# Shaping a minibinder against a mycobacterial protein

The target, a GCN5-related N-acetyltransferase-like domain-containing protein from Mycobacterium: MAALRAATDAEPQVAGKPGPALLTEALTRGEFYAPLVVGDRLDTDIAAANAAALPSLMVLTGVNSARDAVGAVAEQRPTYIGHDLRALLLDADGLAIGPQPQWQISVDGTTLTVAGAQPEEDDSDGLSIVRALAGAVAEAELAGRPFTVESADDTAAQALQHWSLLGTWP

The starting 65-residue binder: SRNFEDVIESIDLDVWMILLIDYENGKKLKIQLLEDDEIIEIDVEADDETFEKFSGFKGIFRRRR

A model of the two together, with the target as the first chain:
């Protein structure tokens, strides 16, 4: 399936998305302190940010899904996940991939089991399970390998099903 | 509008951006929109509450002198 290759033979890129070289050039145009790359595509936007050693916010308004973020290898893994650009108005700590108070995730071999924890904790954007699971997959070094996601209760099952995270991976 | 919220609602999803903080010239935000080989820079005003939220992202570095 080579139909999606760009005309350039050196580096496949999606039209309209810059590569790491343009990102690096953009940063040389001024005295900037806190670059954050925001994009919707893991293999271009987020990968370019990681190649430049910059943090990134993945938004879900475009090409890649929350499920894609959970399964992403380190080179394509975002720092933060949000629904859209309005995430920039929220607390950054709450957007980061990693442990979330709302969920407990256990790993046994290649099986991750998710249970509800502290159900009274606010999950105003509904993405806490995505951030928690992506963090657990990354910590267990399971991205790019077969693994299974299970739920331990109905709360976890509903959240996992909402984002198509339950079951076998890829 | 130069307000941050108004600016981010006007941005096309096919364009990605870099949020930048310039501490040397006060609390200023810049958005660079990058598409192919084009860089478009937007200066954005932000109140203290908005700026504090951005300071939590792990991309905040002080420029070495």
């Amino acid at each position: 399936m080579a139909a999606l290759r760009a005309a350039t033979d050196a580096e496949p890129q999606v039209a309209g998305k810059p590569g790491p070289a343009l990102l690096t050039e953009a940063l040389t145009r001024g005295e900037f302190y806190a670059p954050l790359v925001v994009g919707d595509r893991l293999d271009t936007d987020i990968a370019a940010a990681n190649a430049a050693a910059l943090p990134s916010l993945m938004v879900l308004t475009g090409v890649n899904s929350a499920r894609d973020a959970v399964g992403a290898v380190a080179e394509q893994r975002p720092t933060y996940i949000g629904h859209d650009l309005r995430a920039l108005l929220l607390d950054a700590d709450g957007l980061a991939i990693g442990p979330q108070p709302q969920w407990q995730i256990s790993v046994d071999g290649t099986t991750l089991t998710v249970a509800g924890a502290q159900p009274e904790e606010d999950d105003s954007d509904g993405l806490s399970i995505v951030r928690a699971l992506a963090g657990a997959v990354a910590e267990a070094e399971l991205a790019g390998r077969p693994f299974t996601v299970e739920s331990a209760d109905d709360t976890a099952a509903q959240a996992l099903q909402h984002w198509s995270l339950l079951g076998t991976w890829p | 509008s130069r307000n941050f919220e108004d600016v981010i609602e006007s941005i096309d999803l096919d364009v990605w951006m870099i949020l930048l903080i310039d501490y040397e010239n006060g609390k200023k935000l810049k958005i660079q929109l990058l598409e192919d080989d084009e860089i478009i820079e937007i200066d954005v005003e932000a109140d203290d509450e908005t700026f504090e939220k951005f300071s939590g992202f792990k991309g905040i570095f002080r420029r070495r002198r």

The binder's first strand pairs with the target backbone between Tyr33 and Val38. Its other strands face the target helix bearing Leu22, Ala26 and Arg29, while its helices meet a largely hydrophobic surface around target Tyr80, Leu85 and Leu88.

Every structure and binding effect here is computed, not measured. Each candidate adds mutations to the parent, the best design so far. Residues belong to the binder unless called the target's.

## The first strand and its surroundings

The first candidate carries V15H and F61K. Val15 has no steady contact, and Phe61 grazes target Tyr33, Ala34 and Pro35. Is this variant a weaker or stronger partner? Stronger, the prediction suggests, and it becomes the parent. His15 brushes target Asp40 and Asp45, and Lys61 brushes target Ala53. Such faint contacts do not explain the gain.

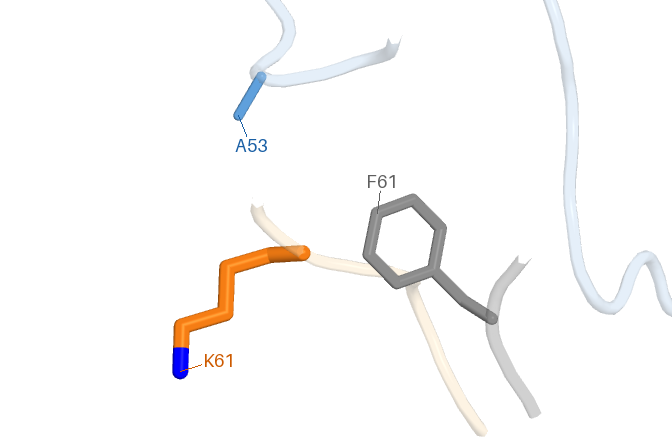
F61K near target Ala53, with the old binder laid onto the new pose, the old side chain gray, the new orange and target residues blue. Here and below, any dashes link polar atoms that lie close in one sampled model; the text follows the consensus of the predictions, so the two can differ.

F57M changes a ring nestled among target Leu36, Tyr80, Leu88, Ala92 and Leu95, while R64E changes a neighbor of target Tyr33. Weaker or stronger: the binder with both? Weaker, by prediction. Met57 misses target Leu88 and Leu95, and Glu64 makes no lasting contact. Either loss could be responsible.

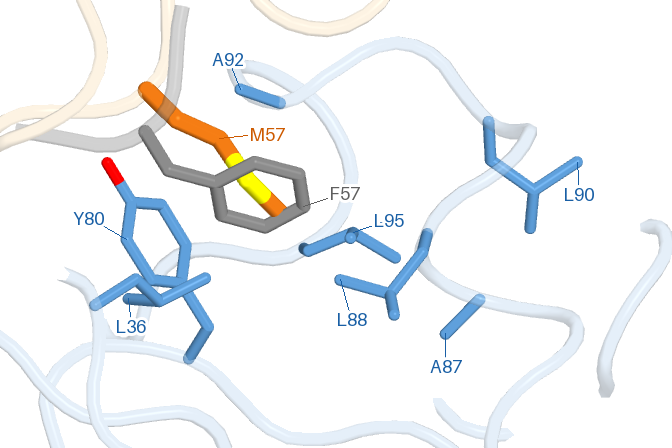
F57M amid target Leu36, Tyr80, Leu88 and Leu95.

Asp12 has no steady partner, and Leu19 lightly meets target Pro35 and Leu36. Would D12P with L19V bind any differently from the parent? Yes, more weakly in the model. Contacts at both positions are unchanged and leave this unexplained, though proline might restrict the loop unfavorably.

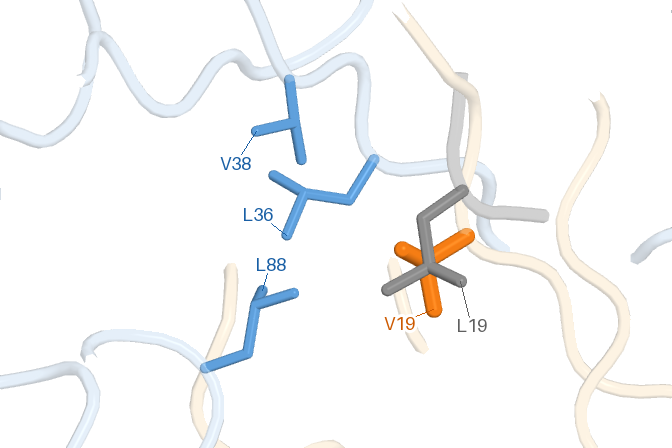
L19V beside target Leu36, Val38 and Leu88.

Trp16 skims target Val38 and Asp45, while Gln32 rests on target Ala26 and hydrogen-bonds to its backbone. Is the W16M, Q32L variant a weaker or stronger partner? Stronger, it appears from the prediction, so both carry forward. The pose shifts, Met16 settles against target Pro18, Leu23, Val37 and Asp45, and Leu32 stays on target Ala26 without the hydrogen bond. Flexible methionine may fit where the bulky ring cannot, though neither mutation is tested alone.

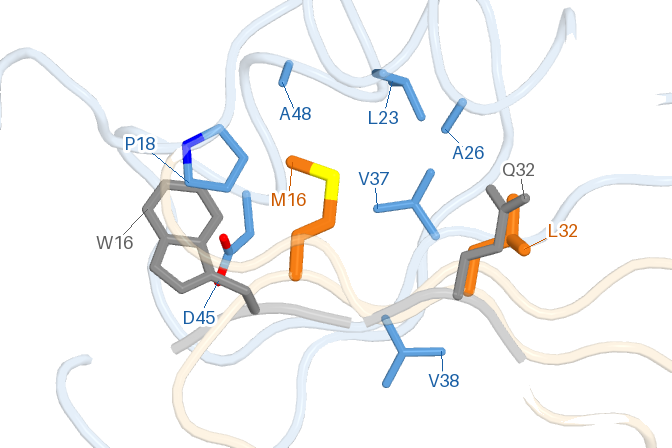
W16M and Q32L with target Pro18, Leu23, Ala26, Val37 and Asp45.

D22N and D37N neutralize Asp22, which leans on target Phe32, and Asp37, which grazes target Leu22. Weaker or stronger: this binder? Neither, as modelled, and the parent stays. The pose moves, but both asparagines make only glancing contacts, suggesting that these charges matter little.

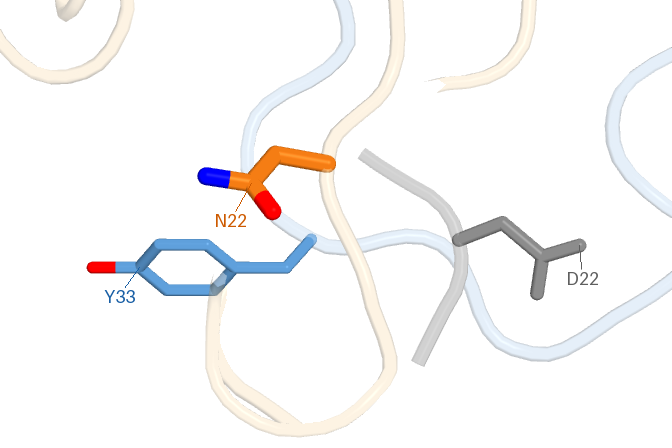
D22N near target Tyr33, with the old binder laid onto the new pose.

Ile18 contacts target Leu23 and Leu27, and the Lys58 backbone hydrogen-bonds to target Tyr80. Do I18V and K58S compromise binding? No, they are a predicted improvement and are kept. Val18 and Leu20 now meet target Pro35. Ser58 has no steady contact, but the Gly56 and Phe57 backbones bond to target Tyr80. Smaller side chains may let both regions seat better.

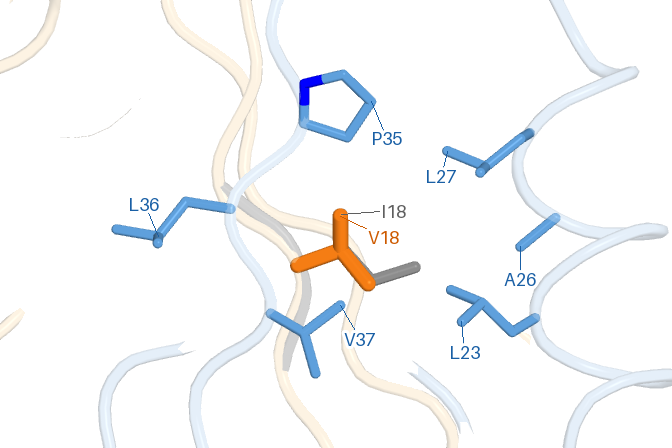
I18V among target Leu23, Leu27, Pro35 and Val37.

## The second helix and the sheet

Met17 pairs its backbone with target Val38 and lies against target Val38 and Leu85. The Gly56 backbone bonds to target Tyr80. Would M17L with G56K change binding? Yes, it is predicted to weaken. The backbone bonds survive and Lys56 gains a salt bridge to target Asp91, but Leu17 loses its packing against target Val38, and Val18 leaves target Pro35. Lost packing may outweigh the new charge pair.

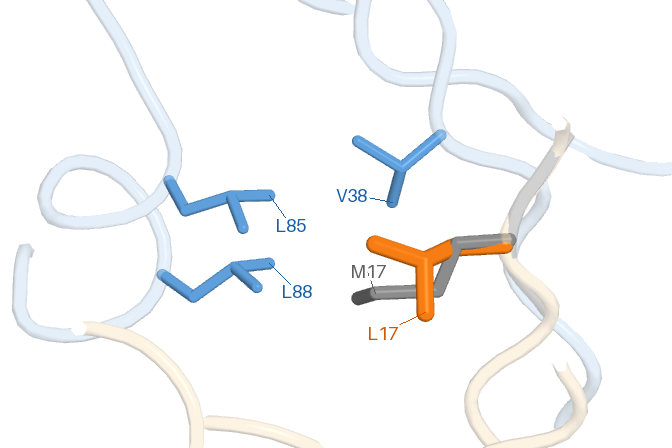
M17L beside target Val38, Leu85 and Leu88.

Glu41 forms a salt bridge with target Arg29, and Lys53 hydrogen-bonds to the backbone of target Leu89. Is the E41R, K53E variant a weaker or stronger partner? Far weaker, the model suggests. Arg41 now faces target Arg29, while Glu53 sits against target Asp91, bonding to its backbone. Each reversal brings like charges together, so repulsion at either site is a likely cause.

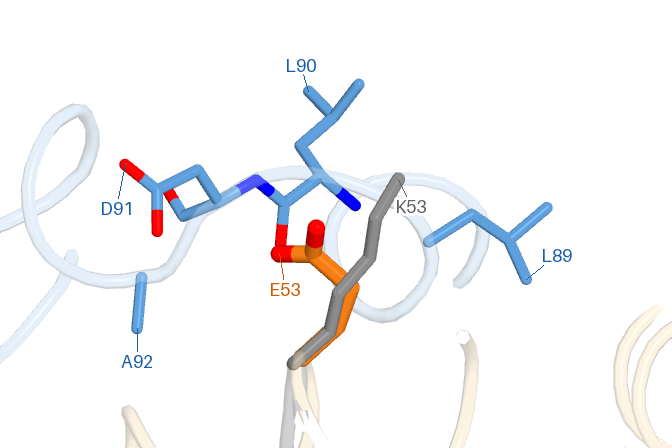
K53E near target Leu89, Leu90 and Asp91.

Leu20 lies against target Phe32 and Pro35, and Asp22 also touches that phenylalanine. Weaker or stronger: the binder with L20W and D22V? Much weaker, by prediction. Trp20 keeps the same partners, but Val22 disengages and Val18 loses target Pro35. The large ring may crowd the strand, although losing the aspartate could also matter.

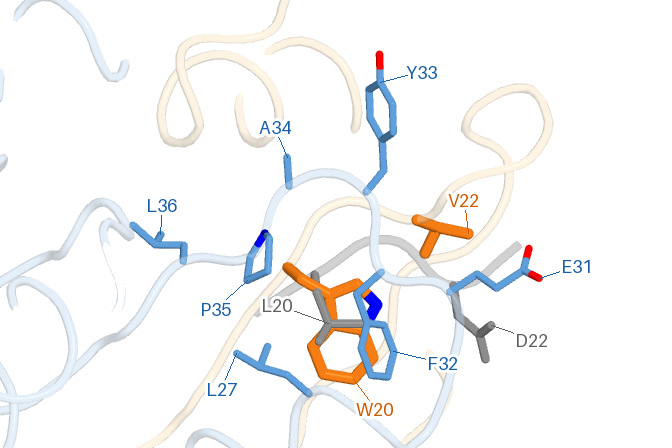
L20W and D22V along target Phe32, Tyr33 and Pro35.

Leu19 pairs with the backbone of target Leu36 and touches target Leu88, and both help line the pocket holding Phe57. Would L19F with F57L bind differently? Yes, more weakly in the prediction. Phe19 adds target Val38 and Leu85, while Leu57 no longer reaches target Leu36. Extra bulk on the strand apparently cannot replace a ring in the pocket, and may itself be unwelcome.

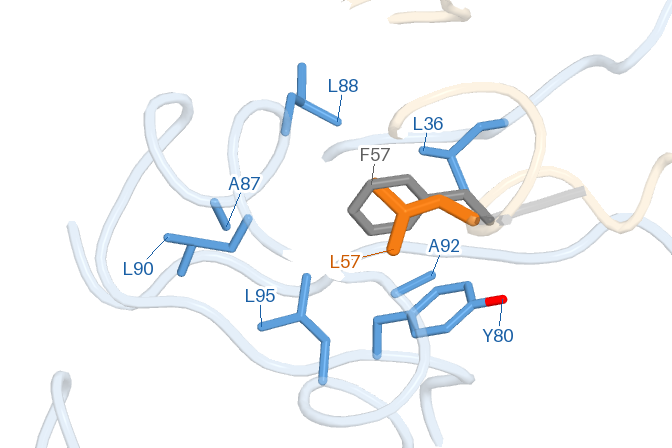
F57L amid target Leu36, Tyr80, Leu88 and Leu95.

Glu24 skims target Arg29, Gly30 and Glu31, while Leu34 sits among target Pro18, Leu22, Leu23 and Ala26. Do E24P and L34F compromise binding? Yes, severely, as modelled. Pro24 meets target Glu31, but Phe34 loses target Pro18, Val18 and Leu20 leave target Pro35, and Leu32 leaves target Ala26. A stiffened loop or an oversized ring may unseat the sheet.

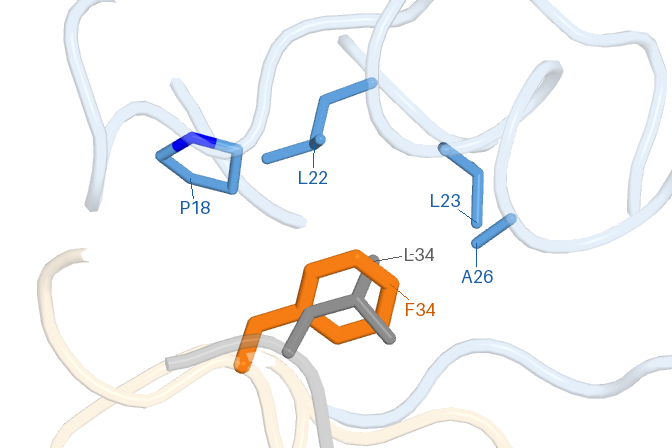
L34F among target Pro18, Leu22, Leu23 and Ala26.

Ile21 rests on target Tyr33 and pairs with its backbone, while Ser58 lacks a steady partner. Is the I21Y, S58A variant a weaker or stronger partner? Weaker, it appears in the model. Tyr21 preserves those interactions and Ala58 reaches target Ala34, but Val18 loses target Pro35 and Asp22 loses target Phe32. These losses along the strand may account for the decline.

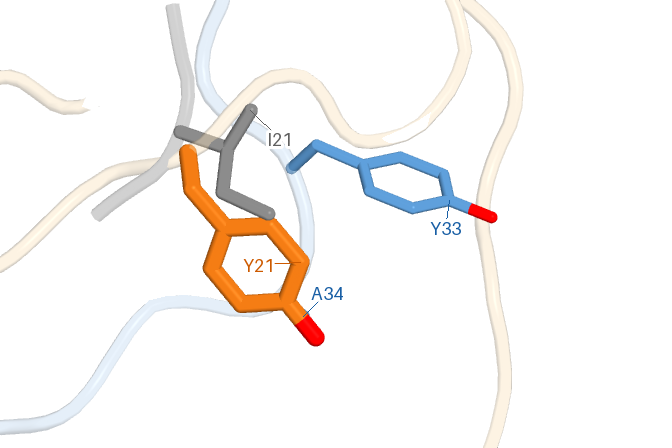
I21Y beside target Tyr33 and Ala34.

His15 only brushes target Val38, while Leu19 touches target Leu88 and pairs with target Leu36. Weaker or stronger: the binder with H15G and L19A? Stronger, by prediction, and it becomes the parent. Gly15 grazes target Val38 and Asp45, and Ala19 keeps just the backbone bond. The contacts do not explain the gain. A small residue at position 19 may ease strand pairing, which fits the valine and phenylalanine results, but Gly15 could equally contribute.

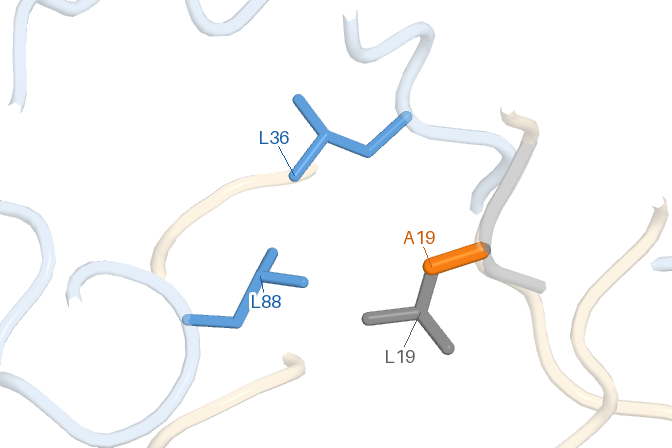
L19A beside target Leu36 and Leu88.

Leu32 rests on target Ala26, and Gly56 bonds through its backbone to target Tyr80. Would L32I with G56L bind differently? No, essentially no differently in the model, so the parent stays. Ile32 keeps its partner, as suits a similar side chain. Leu56 loses the hydrogen bond, perhaps offset by Lys53 regaining one to target Leu89.

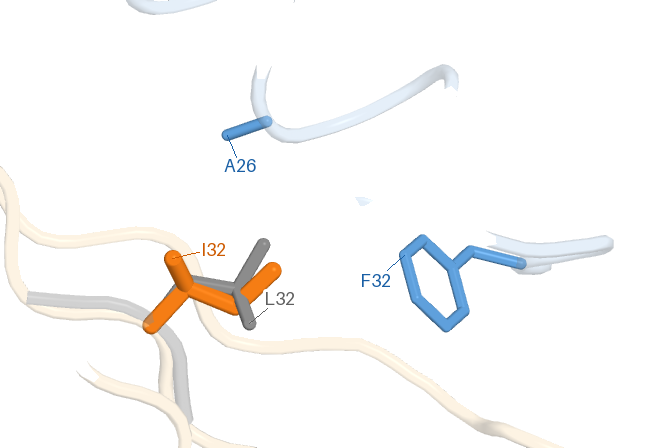
L32I near target Ala26 and Phe32.

## The surfaces around target Val38 and Tyr80

Met17 still pairs with target Val38 and covers target Leu85, whereas Ile60 has no steady contact. Do M17N and I60V compromise binding? Yes, the predicted loss is large. Asn17 loses the backbone pairing and merely skims target Val38 and Gly39. The pose shifts, and Met16 leaves target Leu23 and Val37. With Val60 still out of contact, a short polar side chain on a hydrophobic patch is the likelier cause.

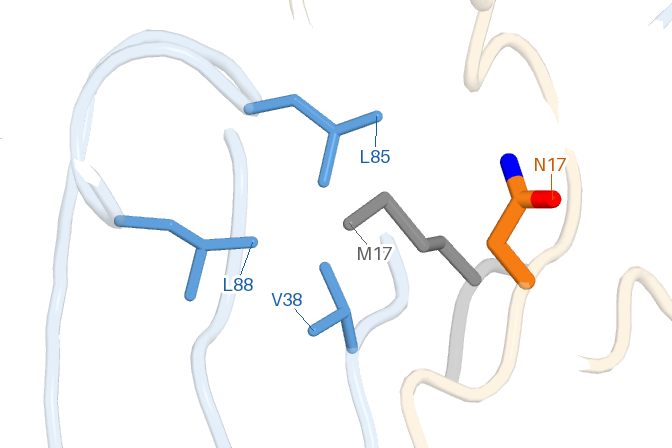
M17N beside target Val38, Leu85 and Leu88.

Leu29 makes no lasting contact, while Phe57 occupies its pocket beside target Tyr80. Is the L29V, F57K variant a weaker or stronger partner? Far weaker, the prediction indicates. Val29 remains unengaged. Lys57 keeps the ring's neighbors and adds hydrogen bonds to the backbones of target Ala87, Leu88 and Leu90. These probably cannot repay the cost of burying a charge among leucines.

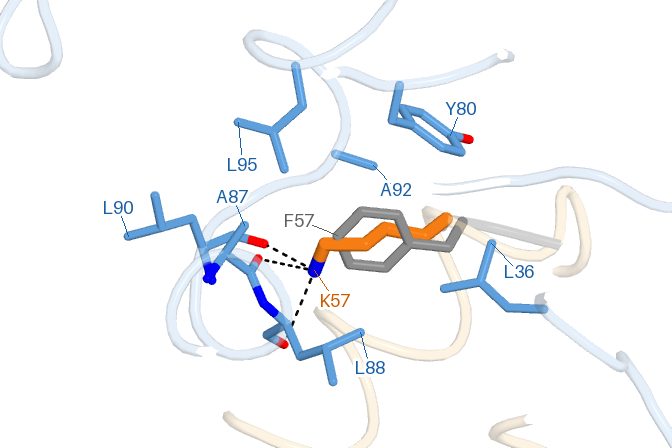
F57K amid target Tyr80, Ala87, Leu88 and Leu90.

M17L returns, now with D37G. Met17 lies against target Val38 and Leu85, and Asp37 grazes target Leu22. Weaker or stronger: this binder? Neither, by prediction, and the parent remains. Leu17 retains both partners and the backbone bond, and Gly37 still grazes target Leu22. Leucine seems an adequate hydrophobic substitute, so its earlier setback may reflect G56K or the different parent.

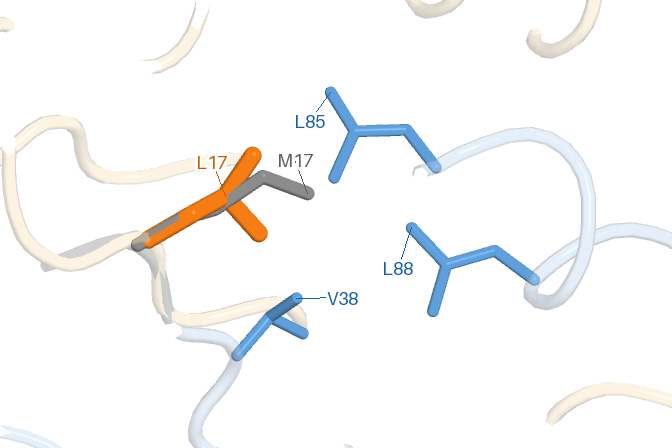
M17L with target Val38, Leu85 and Leu88.

Leu34 contacts target Leu22, Leu23 and Ala26, and Phe57 fills its pocket while bonding to target Tyr80. Would L34W with F57Y bind differently? Yes, more weakly, as computed. Trp34 trades those helix contacts for target Pro18, and Tyr57 keeps its packing but loses the backbone bond. Tryptophan may be too large here, or the tyrosine hydroxyl ill suited to the pocket.

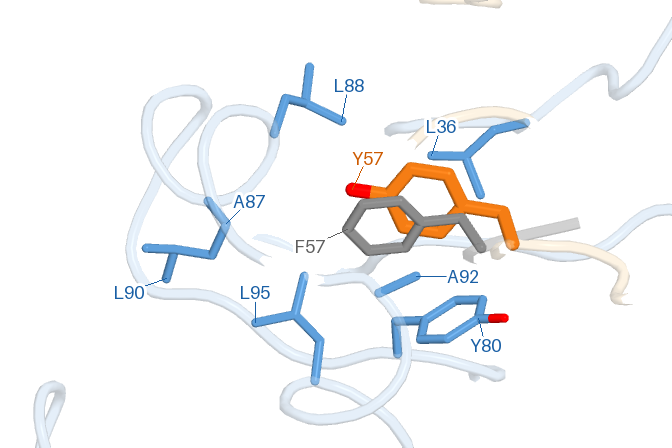
F57Y amid target Leu36, Tyr80, Leu88 and Leu95.

## The whole interface

The best design comes from the H15G, L19A candidate and is predicted to bind far better than the start. Its net changes are V15G, W16M, I18V, L19A, Q32L, K58S and F61K.

Its sequence: SRNFEDVIESIDLDGMMVALIDYENGKKLKILLLEDDEIIEIDVEADDETFEKFSGFSGIKRRRR

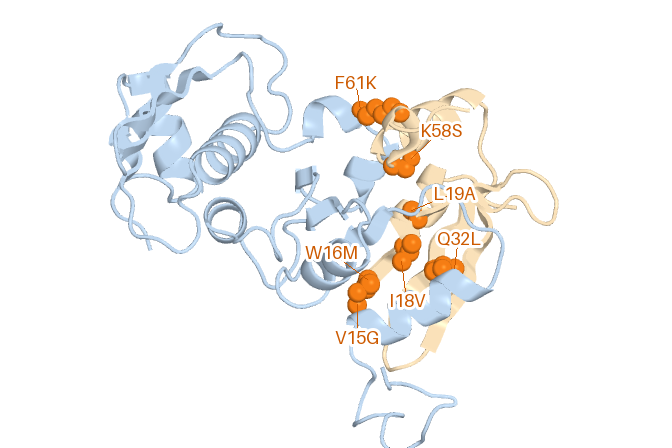
The final complex, with the target pale blue, the binder pale orange and side chains that differ from the start as orange spheres.

The predictions favor a binder strand whose positions 17, 19 and 21 pair with the backbones of target Val38, Leu36 and Tyr33. Its preferred side chains are hydrophobic and modest in size: methionine at 16, methionine or leucine at 17, valine at 18, alanine at 19, leucine at 20 and isoleucine at 21.

On one flank, the favored design puts Phe57 in the pocket by target Tyr80, with Phe4 and Ile8 covering the helix around target Leu88. On the other, it sets Leu34 and a leucine or isoleucine at 32 against target Ala26. Glu9, Glu41 and Lys61 form salt bridges with target Arg86, Arg29 and Asp93, respectively.

Because the mutations come in pairs, preferences at single positions remain inferences. The predictions argue against replacing Phe57, especially with a charge, against a short polar residue at 17, against aromatic bulk at 19 to 21 or 34, and against like charges beside target Arg29 or Asp91.